Student: The target is eukaryotic 60S ribosomal protein L27: MKFLKTGKVVLLLGGRYAGKKAVIIKPHDDGTEGRAYGHALVCGLSKEPRKVTKRLGVKKLAKRSSLKAFVKVVNYQHLMPTRYSLTEVNLKSLVTPELLQNKDAKIAFRKEAKKLLEAKFKTGGNKWFFSKLRF

The starting binder is a nanobody: QVQLVEYGGGSVQAGGYLRLSCVASGSGVRLDAGGWYRQAPGKERELVASIDDGGGTEYADSVKGRFTISRDNAKNTVYLQMNSLKPEDTAVYYCAALLRRRGLRAYWGQGTQVTVSS

Predicted complex (target, then binder):
């Protein structure tokens, strides 16, 4: 239970984002109205940034540094926690009451989340979160 | 065909131990991440332990110190060593894994019963 807390990096086990990495924004261990099961609001990467080198031109560097974010409510049984955390990016501040009720709110969230996550990626931190799963 | 199959369930007295195995099969399949979940009658399925692609582990508080998750990449197998078993550990244990062959997909096993009697 405590390993599914705000800032924890998880892997999704279902839906169209199966295999993608996400961070927990809001856990709901005892459920909420309409969802009696444990679930969490997560923000993840639908498209990871590409590897970058210092030989890239400015235009290619900017393009390869871009990412796409998603936001979703996910049942705990479809989340697999990892040892990693992403606590320095304040995604919780982007959450509004309308977020899950309307498409424009989701679009606004994703745009702001993209900005914050790209800024974090450019610091070089949290490399595991920004990489694709590899083996 | 890709499959994920659990082994090692059974009945044991409190204080005993069991080791579960979860074997991923299929030509060219690779284990990216694995986890063990359990479901007691009338309860939600809950995560017990997970292991990521770098070998990092996470445990539920209720099993920390008693259970150990591990993996053998050559055998595409995830293990759960369960020590100091308690009646509260009685459940169906399910393996879940992210497996890669051409793409990455999530798989669940069929479950194996663990029964711990007092």
């Amino acid at each position: 239970m405590k390993f599914l807390k705000t800032g924890k990096v998880v892997l999704l086990l279902g839906g169209r984002y199966a295999g993608k990495k996400a961070v927990i924004i809001k856990p709901h261990d005892d459920g909420t109205e309409g969802r009696a099961y444990g679930h969490a609001l997560v923000c993840g990467l639908s498209k990871e940034p590409r590897k970058v080198t210092k030989r890239l031109g400015v235009k290619k560097l900017a393009k390869r540094s871009s990412l796409k974010a998603f936001v979703k409510v996910v049942n705990y049984q479809h989340l697999m926690p990892t040892r990693y955390s992403l606590t320095e990016v304040n995604l919780k501040s982007l959450v509004t009451p309308e977020l899950l009720q309307n498409k424009d709110a989701k679009i606004a969230f994703r745009k702001e989340a993209k900005k914050l996550l790209e800024a974090k990626f450019k610091t070089g931190g949290n490399k595991w979160f920004f990489s694709k799963l590899r083996f | 065909q890709v499959q994920l199959v659990e082994y090692g369930g059974g009945s044991v007295q409190a204080g005993g131990y069991l080791r579960l195995s979860c074997v991923a099969s299929g030509s060219g399949v690779r284990l990216d991440a694995g986890g063990w979940y359990r479901q007691a009658p009338g309860k939600e399925r809950e995560l017990v332990a997970s292991i990521d692609d770098g070998g990092g582990t996470e445990y539920a508080d209720s099993v920390k110190g008693r259970f150990t998750i591990s993996r053998d990449n050559a055998k595409n197998t995830v293990y759960l060593q369960m020590n100091s078993l308690k009646p509260e550990d009685t459940a169906v244990y399910y393996c879940a894994a992210l497996l890669r062959r051409r793409g990455l997909r999530a798989y669940w096993g069929q479950g194996t019963q663990v029964t711990v009697s007092s």

How does it sit?

Tutor: Structures and binding effects here are all computed predictions, with no experimental measurements. Numbering is sequential along each chain, not by an antibody scheme. The binder's CDR2 lies along target M80 to R83, with salt bridges from D52 to target R83 and from E58 to target K8. CDR3 covers target L11, L13, G19 and L133, while CDR1 reaches the target's C-terminal tail. In the framework, L47 rests against target F3 and P81, and Y37 hydrogen-bonds to the backbone of target L79. This design is the first parent sequence, the one substitutions are made on and compared with.

Student: What do binder substitutions D32L, D53Y and G56Y do?

Tutor: Together they are predicted to be neutral, so the parent sequence stays. L32 and Y53 reach target F135, and Y56 lies against target T82 and R83. However, hydrogen bonds from position 53 to target W128 and from S50 to the target P81 backbone disappear, so gains and losses may cancel.

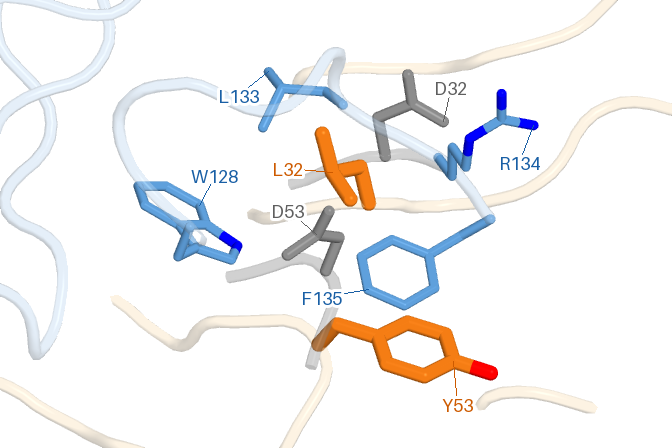
D53Y and D32L near target W128, L133 and F135, with old side chains gray, new ones orange and target residues blue. Throughout, dashed lines are the polar contacts of just the one model drawn; a bond that most other predictions lack is treated as absent in the text.

Student: What about G35R, D52Y and Y59L?

Tutor: Computed binding goes down sharply, and the set is dropped. No reliable pose emerges, so any explanation is inference. Tyrosine cannot replace D52's salt bridge to target R83, and arginine may crowd the space beside target M80.

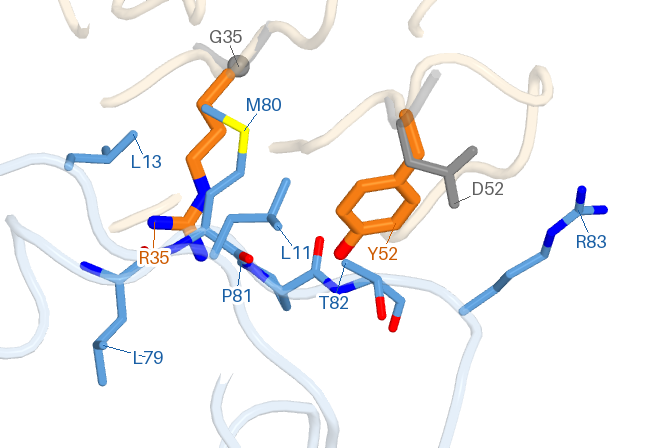
G35R and D52Y laid onto the parent's pose, near target M80, P81 and R83.

Student: And D52L alone?

Tutor: It is predicted to be deleterious and is not kept. Leucine touches target T82, Y84 and W128, but the salt bridge to target R83 goes, as does D53's hydrogen bond to target W128. Nonpolar contact seems a poor exchange for these polar links.

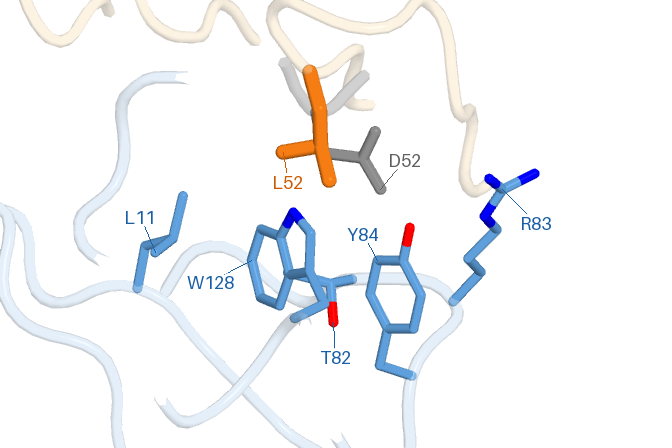
D52L among target T82, R83, Y84 and W128.

Student: How do R30E, S50L and L104F fare?

Tutor: They are predicted to be very harmful, leaving the binder's placement uncertain and the parent sequence unchanged. Leucine lacks the hydroxyl with which S50 can bond to the target P81 backbone, and phenylalanine may be too bulky between target G19 and L133. Neither idea is tested separately from the charge reversal at 30.

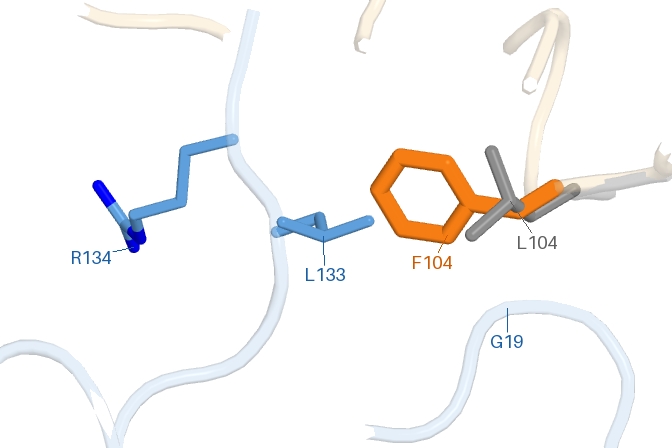
L104F laid onto the parent's pose, beside target G19 and L133.

Student: What happens with R30K, G56D and Y59R?

Tutor: Computed binding falls steeply, so they are discarded. K30 only grazes target F135, where arginine lay against it. D56 meets target R83, but D52 loses its salt bridge there and D53 its bond to target W128. The new aspartate may disturb that polar arrangement.

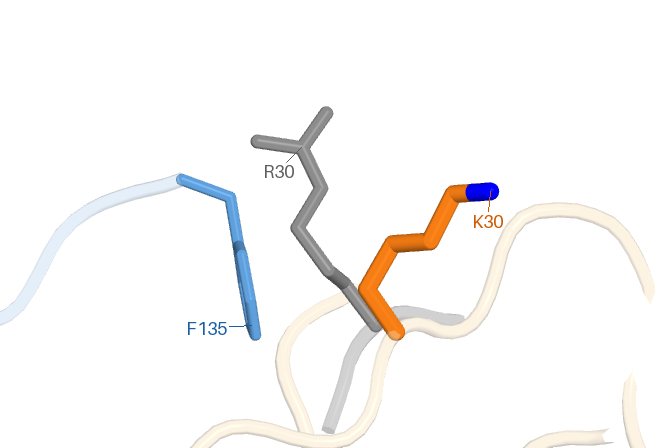
R30K beside target F135.

Student: And R30Y, T57S and L98R?

Tutor: This round is predicted to be harmful and is set aside. Y30 loses target F135, and position 57 has no lasting contact either way. R98 hydrogen-bonds to the target G19 backbone but gives up target L13. A charged side chain plausibly suits this leucine-rich patch poorly.

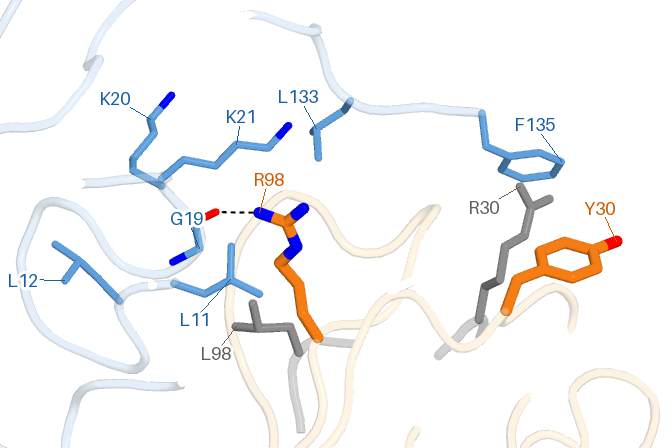
L98R and R30Y with target L11, G19 and F135.

Student: What about D53Q, G56F and R100Y?

Tutor: The prediction is neutral, and the parent sequence stands. F56 covers target T82 and R83, displacing E58's contacts there, while Q53 loses the bond to target W128. Y100 trades a hydrogen bond to the target L133 backbone for contact with target F135. Again an aromatic at 56 accompanies loss of S50's hydrogen bond.

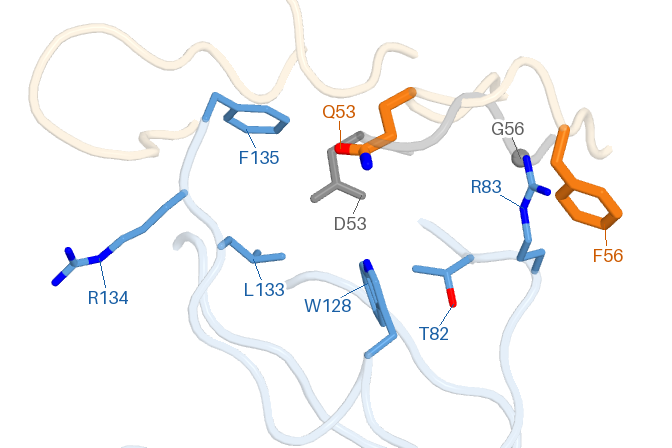
D53Q and G56F near target T82, R83 and W128.

Student: What does L31N do?

Tutor: It is predicted to be harmless, though without a gain it is not adopted. Neither residue holds a contact with the target, which probably explains the indifference.

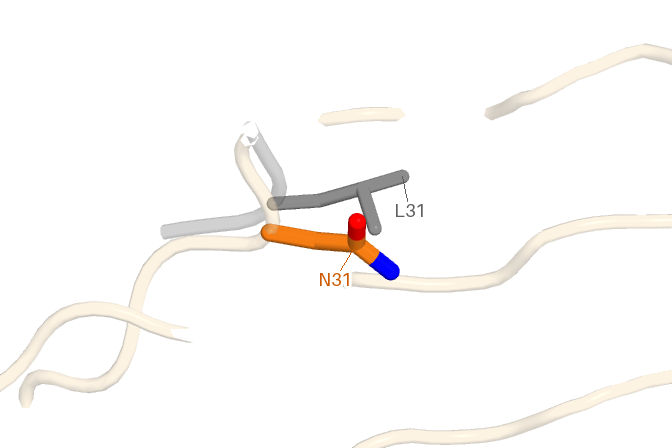
L31N, with no target residue close enough to be drawn.

Student: How about G56R, L104I and A106N?

Tutor: Computed binding goes down a long way, so none is retained. R56 hydrogen-bonds to target Y84 but sits against target R83, and D52's salt bridge breaks, perhaps because of the added positive charge. I104 keeps target G19 but loses target L133, while N106 puts a polar group against target L13.

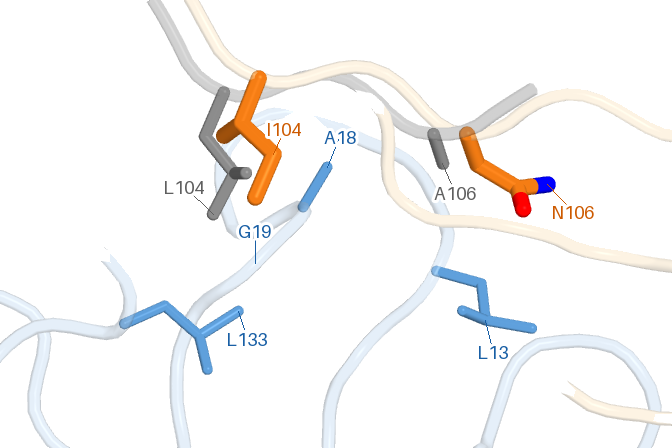
L104I and A106N near target L13, G19 and L133.

Student: And G54L, Y59R and A96F?

Tutor: Computed binding is essentially unchanged, and so is the parent sequence. L54 reaches target W128, F96 fills in against target L13 and M80, and R59 skims target F3 as tyrosine did. Binder Y37 loses target L13 and E44 loses its bond to the target G38 backbone, possibly offsetting the gains.

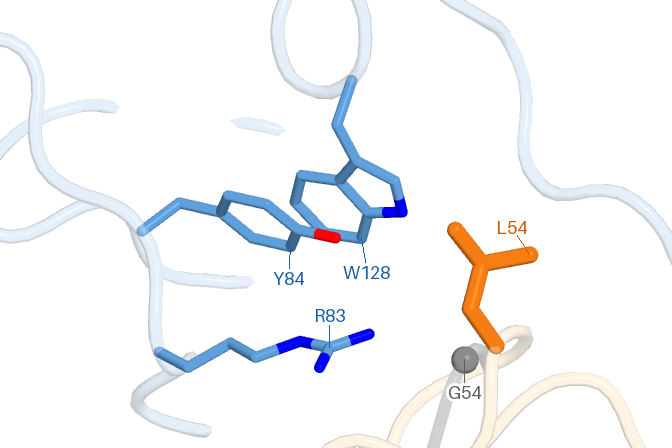
G54L near target R83, Y84 and W128.

Student: What about E58V alone?

Tutor: Computed binding goes up, and this variant becomes the parent sequence. Valine gives up the salt bridge to target K8, keeps target P81 and T82, and adds target F3. A compact hydrophobic side chain seems to suit the phenylalanine and proline better than a carboxylate, which is costly to remove from water.

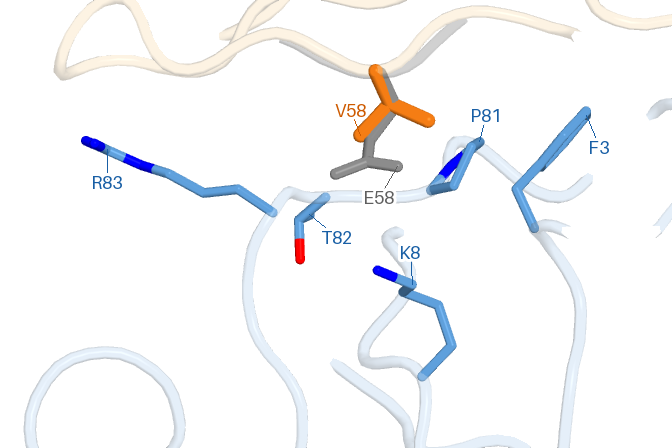
E58V among target F3, K8, P81 and T82.

Student: What do R100Y, L104I and A106G do on that background?

Tutor: They are predicted to be beneficial, and all join the parent sequence. G106 forms a backbone-to-backbone hydrogen bond with target L13, perhaps because losing the methyl lets the chains approach. I104 keeps target G19 and L133, while Y100 loses arginine's backbone bond and finds no stable partner. The new bond is an appealing explanation, but G106 is never tested alone.

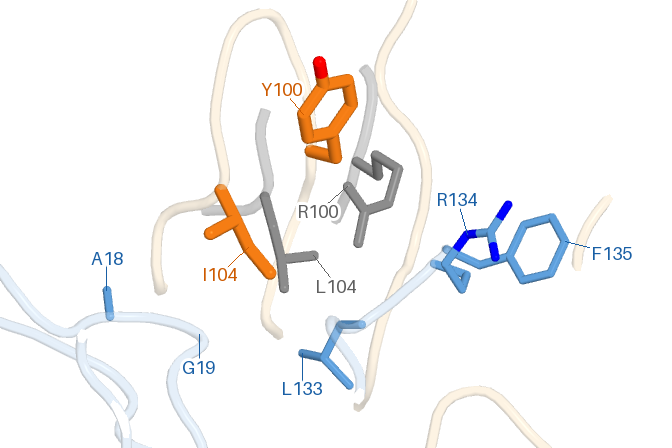
L104I and R100Y near target G19, L133 and F135.

Student: How do D53S, Y59F and L98T fare?

Tutor: The set is predicted to be strongly deleterious and is rejected. In the current parent, D53 bonds to target W128 and the target R134 backbone, whereas serine only brushes the tryptophan. T98 hardly reaches target L11, L13 and G19, which leucine covered. F59 remains marginal, so the two shortened side chains are the likelier causes.

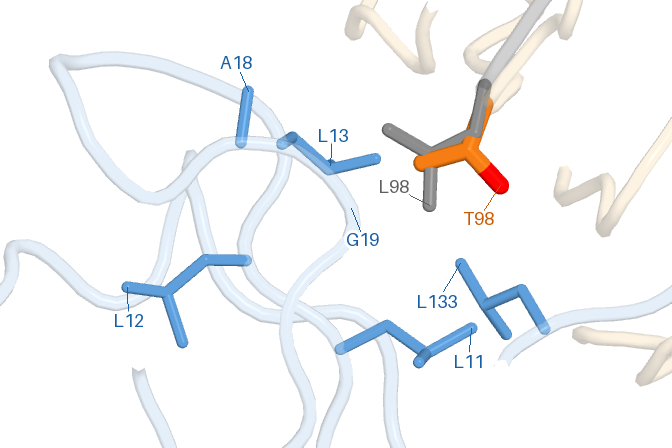
L98T near target L11, L13 and G19.

Student: What about G35K, S50G and T57S?

Tutor: Computed binding drops heavily, and the parent sequence is kept. K35 bonds to the backbones of target Y76 and L79, but the binder shifts and its Y37 loses the bond to target L79. G50 gives up target M80 and P81, and S57 has only a faint contact. The new bonds apparently cannot make up for the disturbed fit.

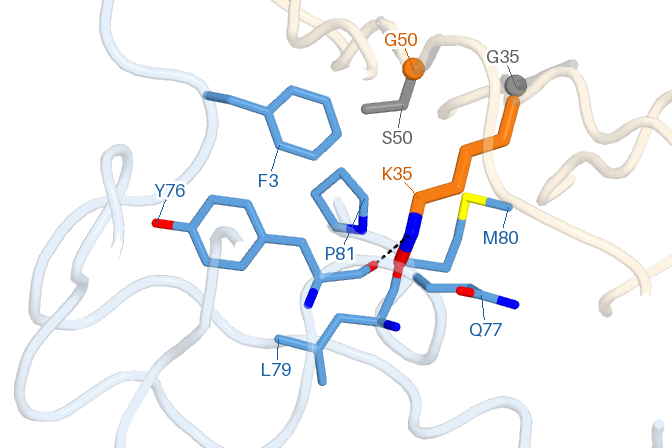
G35K and S50G near target Y76, L79, M80 and P81, with the old binder laid onto the new pose.

Student: And D32M, G34W and G35W?

Tutor: They are predicted to be harmful and go no further. M32 keeps target L133 and F135 but loses aspartate's bond to the target F135 backbone. W34 finds no partner. W35 contacts target L11 and M80 and bonds to the target P81 backbone, yet binder Y37 again loses its hydrogen bond, suggesting that bulk at 35 disrupts its neighbors.

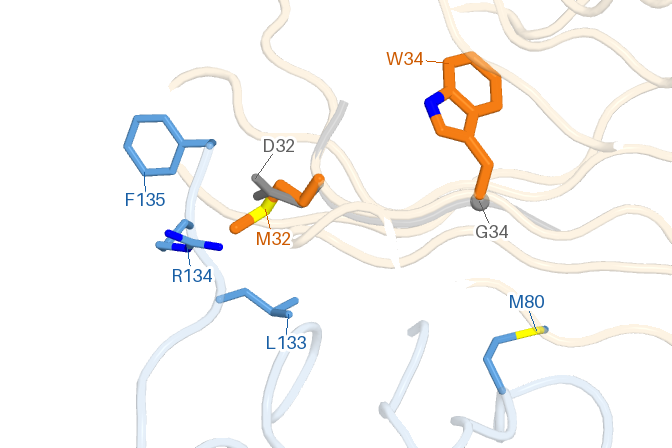
D32M and G34W near target M80, L133 and F135.

Student: What happens with S50M, I104K and G106I?

Tutor: Computed binding goes down severely, with no trustworthy pose, so these are left behind. Methionine removes the hydroxyl near target P81, lysine brings charge beside target L133, and isoleucine may obstruct the backbone bond to target L13. Any of these could contribute.

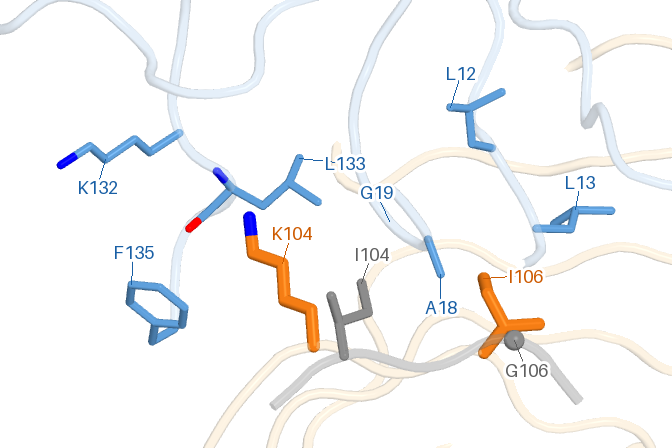
I104K and G106I near target L13, G19 and L133.

Student: How about D52Y, V58M and G106I?

Tutor: This combination is predicted to be highly deleterious and is not carried forward. The binder cannot be placed with confidence. D52Y and G106I each remove or threaten a polar link, to target R83 and L13 respectively, so little can be concluded about methionine at 58.

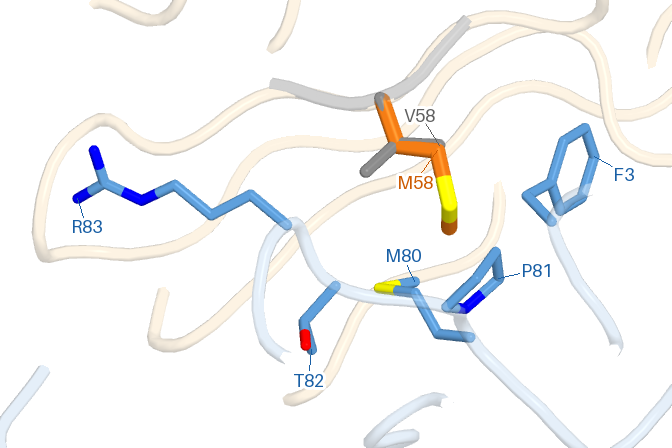
V58M laid onto the parent's pose, near target F3, P81 and T82.

Student: And D32S, G54V and Y59R?

Tutor: They are predicted to be helpful and form the new parent sequence. S32 bonds to the target R134 backbone, replacing aspartate's contacts with target L133 and F135. V54 also rests against target R134, so the pair may hold the tail better. R59 still only skims target F3. Having appeared in losing, neutral and winning rounds, it cannot be assigned an effect of its own.

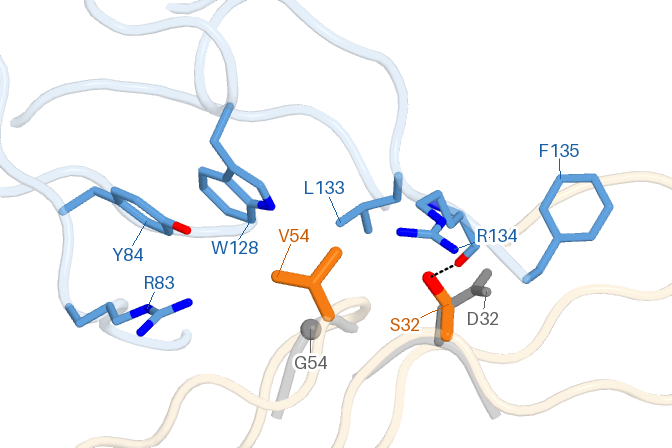
D32S and G54V near target R83, W128 and R134.

Student: Which design is best overall?

Tutor: That last one, with D32S, G54V, E58V, Y59R, R100Y, L104I and A106G. Its predicted binding is far better than the starting design's, and its interface is modelled with confidence, with Y100 now against target F135.

Its sequence is: QVQLVEYGGGSVQAGGYLRLSCVASGSGVRLSAGGWYRQAPGKERELVASIDDVGGTVRADSVKGRFTISRDNAKNTVYLQMNSLKPEDTAVYYCAALLYRRGIRGYWGQGTQVTVSS

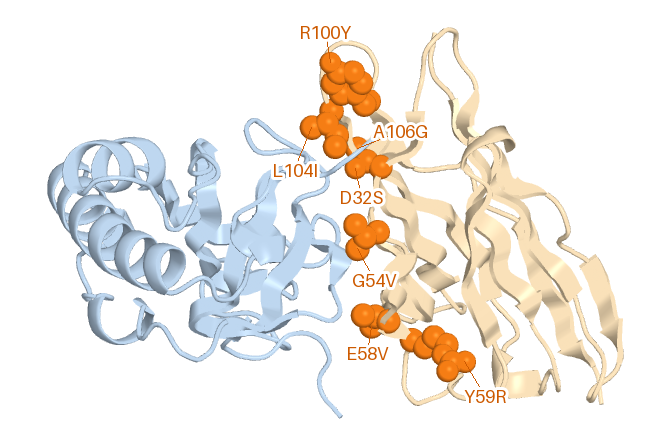
The final complex, with the target pale blue, the binder pale orange and side chains that differ from the start as orange spheres.

Student: So what does this target want from a binder?

Tutor: The predictions favor nonpolar contact secured by a few well-placed polar links. Single substitutions give the clearest evidence: aspartate at binder position 52 to pair with target R83, and valine at 58 against target F3 and T82.

The rest is inferred from combinations and modelled contacts. Around target L11, L13, G19 and L133, the predictions favor leucine at 98, an aliphatic residue at 104 and glycine at 106 for backbone pairing. Along target L79 to P81, they favor keeping binder Y37, L47 and S50. Toward the target's tail, S32, D53 and V54 engage R134, while R30 and Y100 meet F135, although neutral rounds show that D53 can be replaced.

They argue against losing the acid at 52, adding large side chains at 35, replacing serine at 50, or putting charge at 56, 98 or 104. Extra contacts bring little predicted benefit when they cost the interactions already holding the binder in place.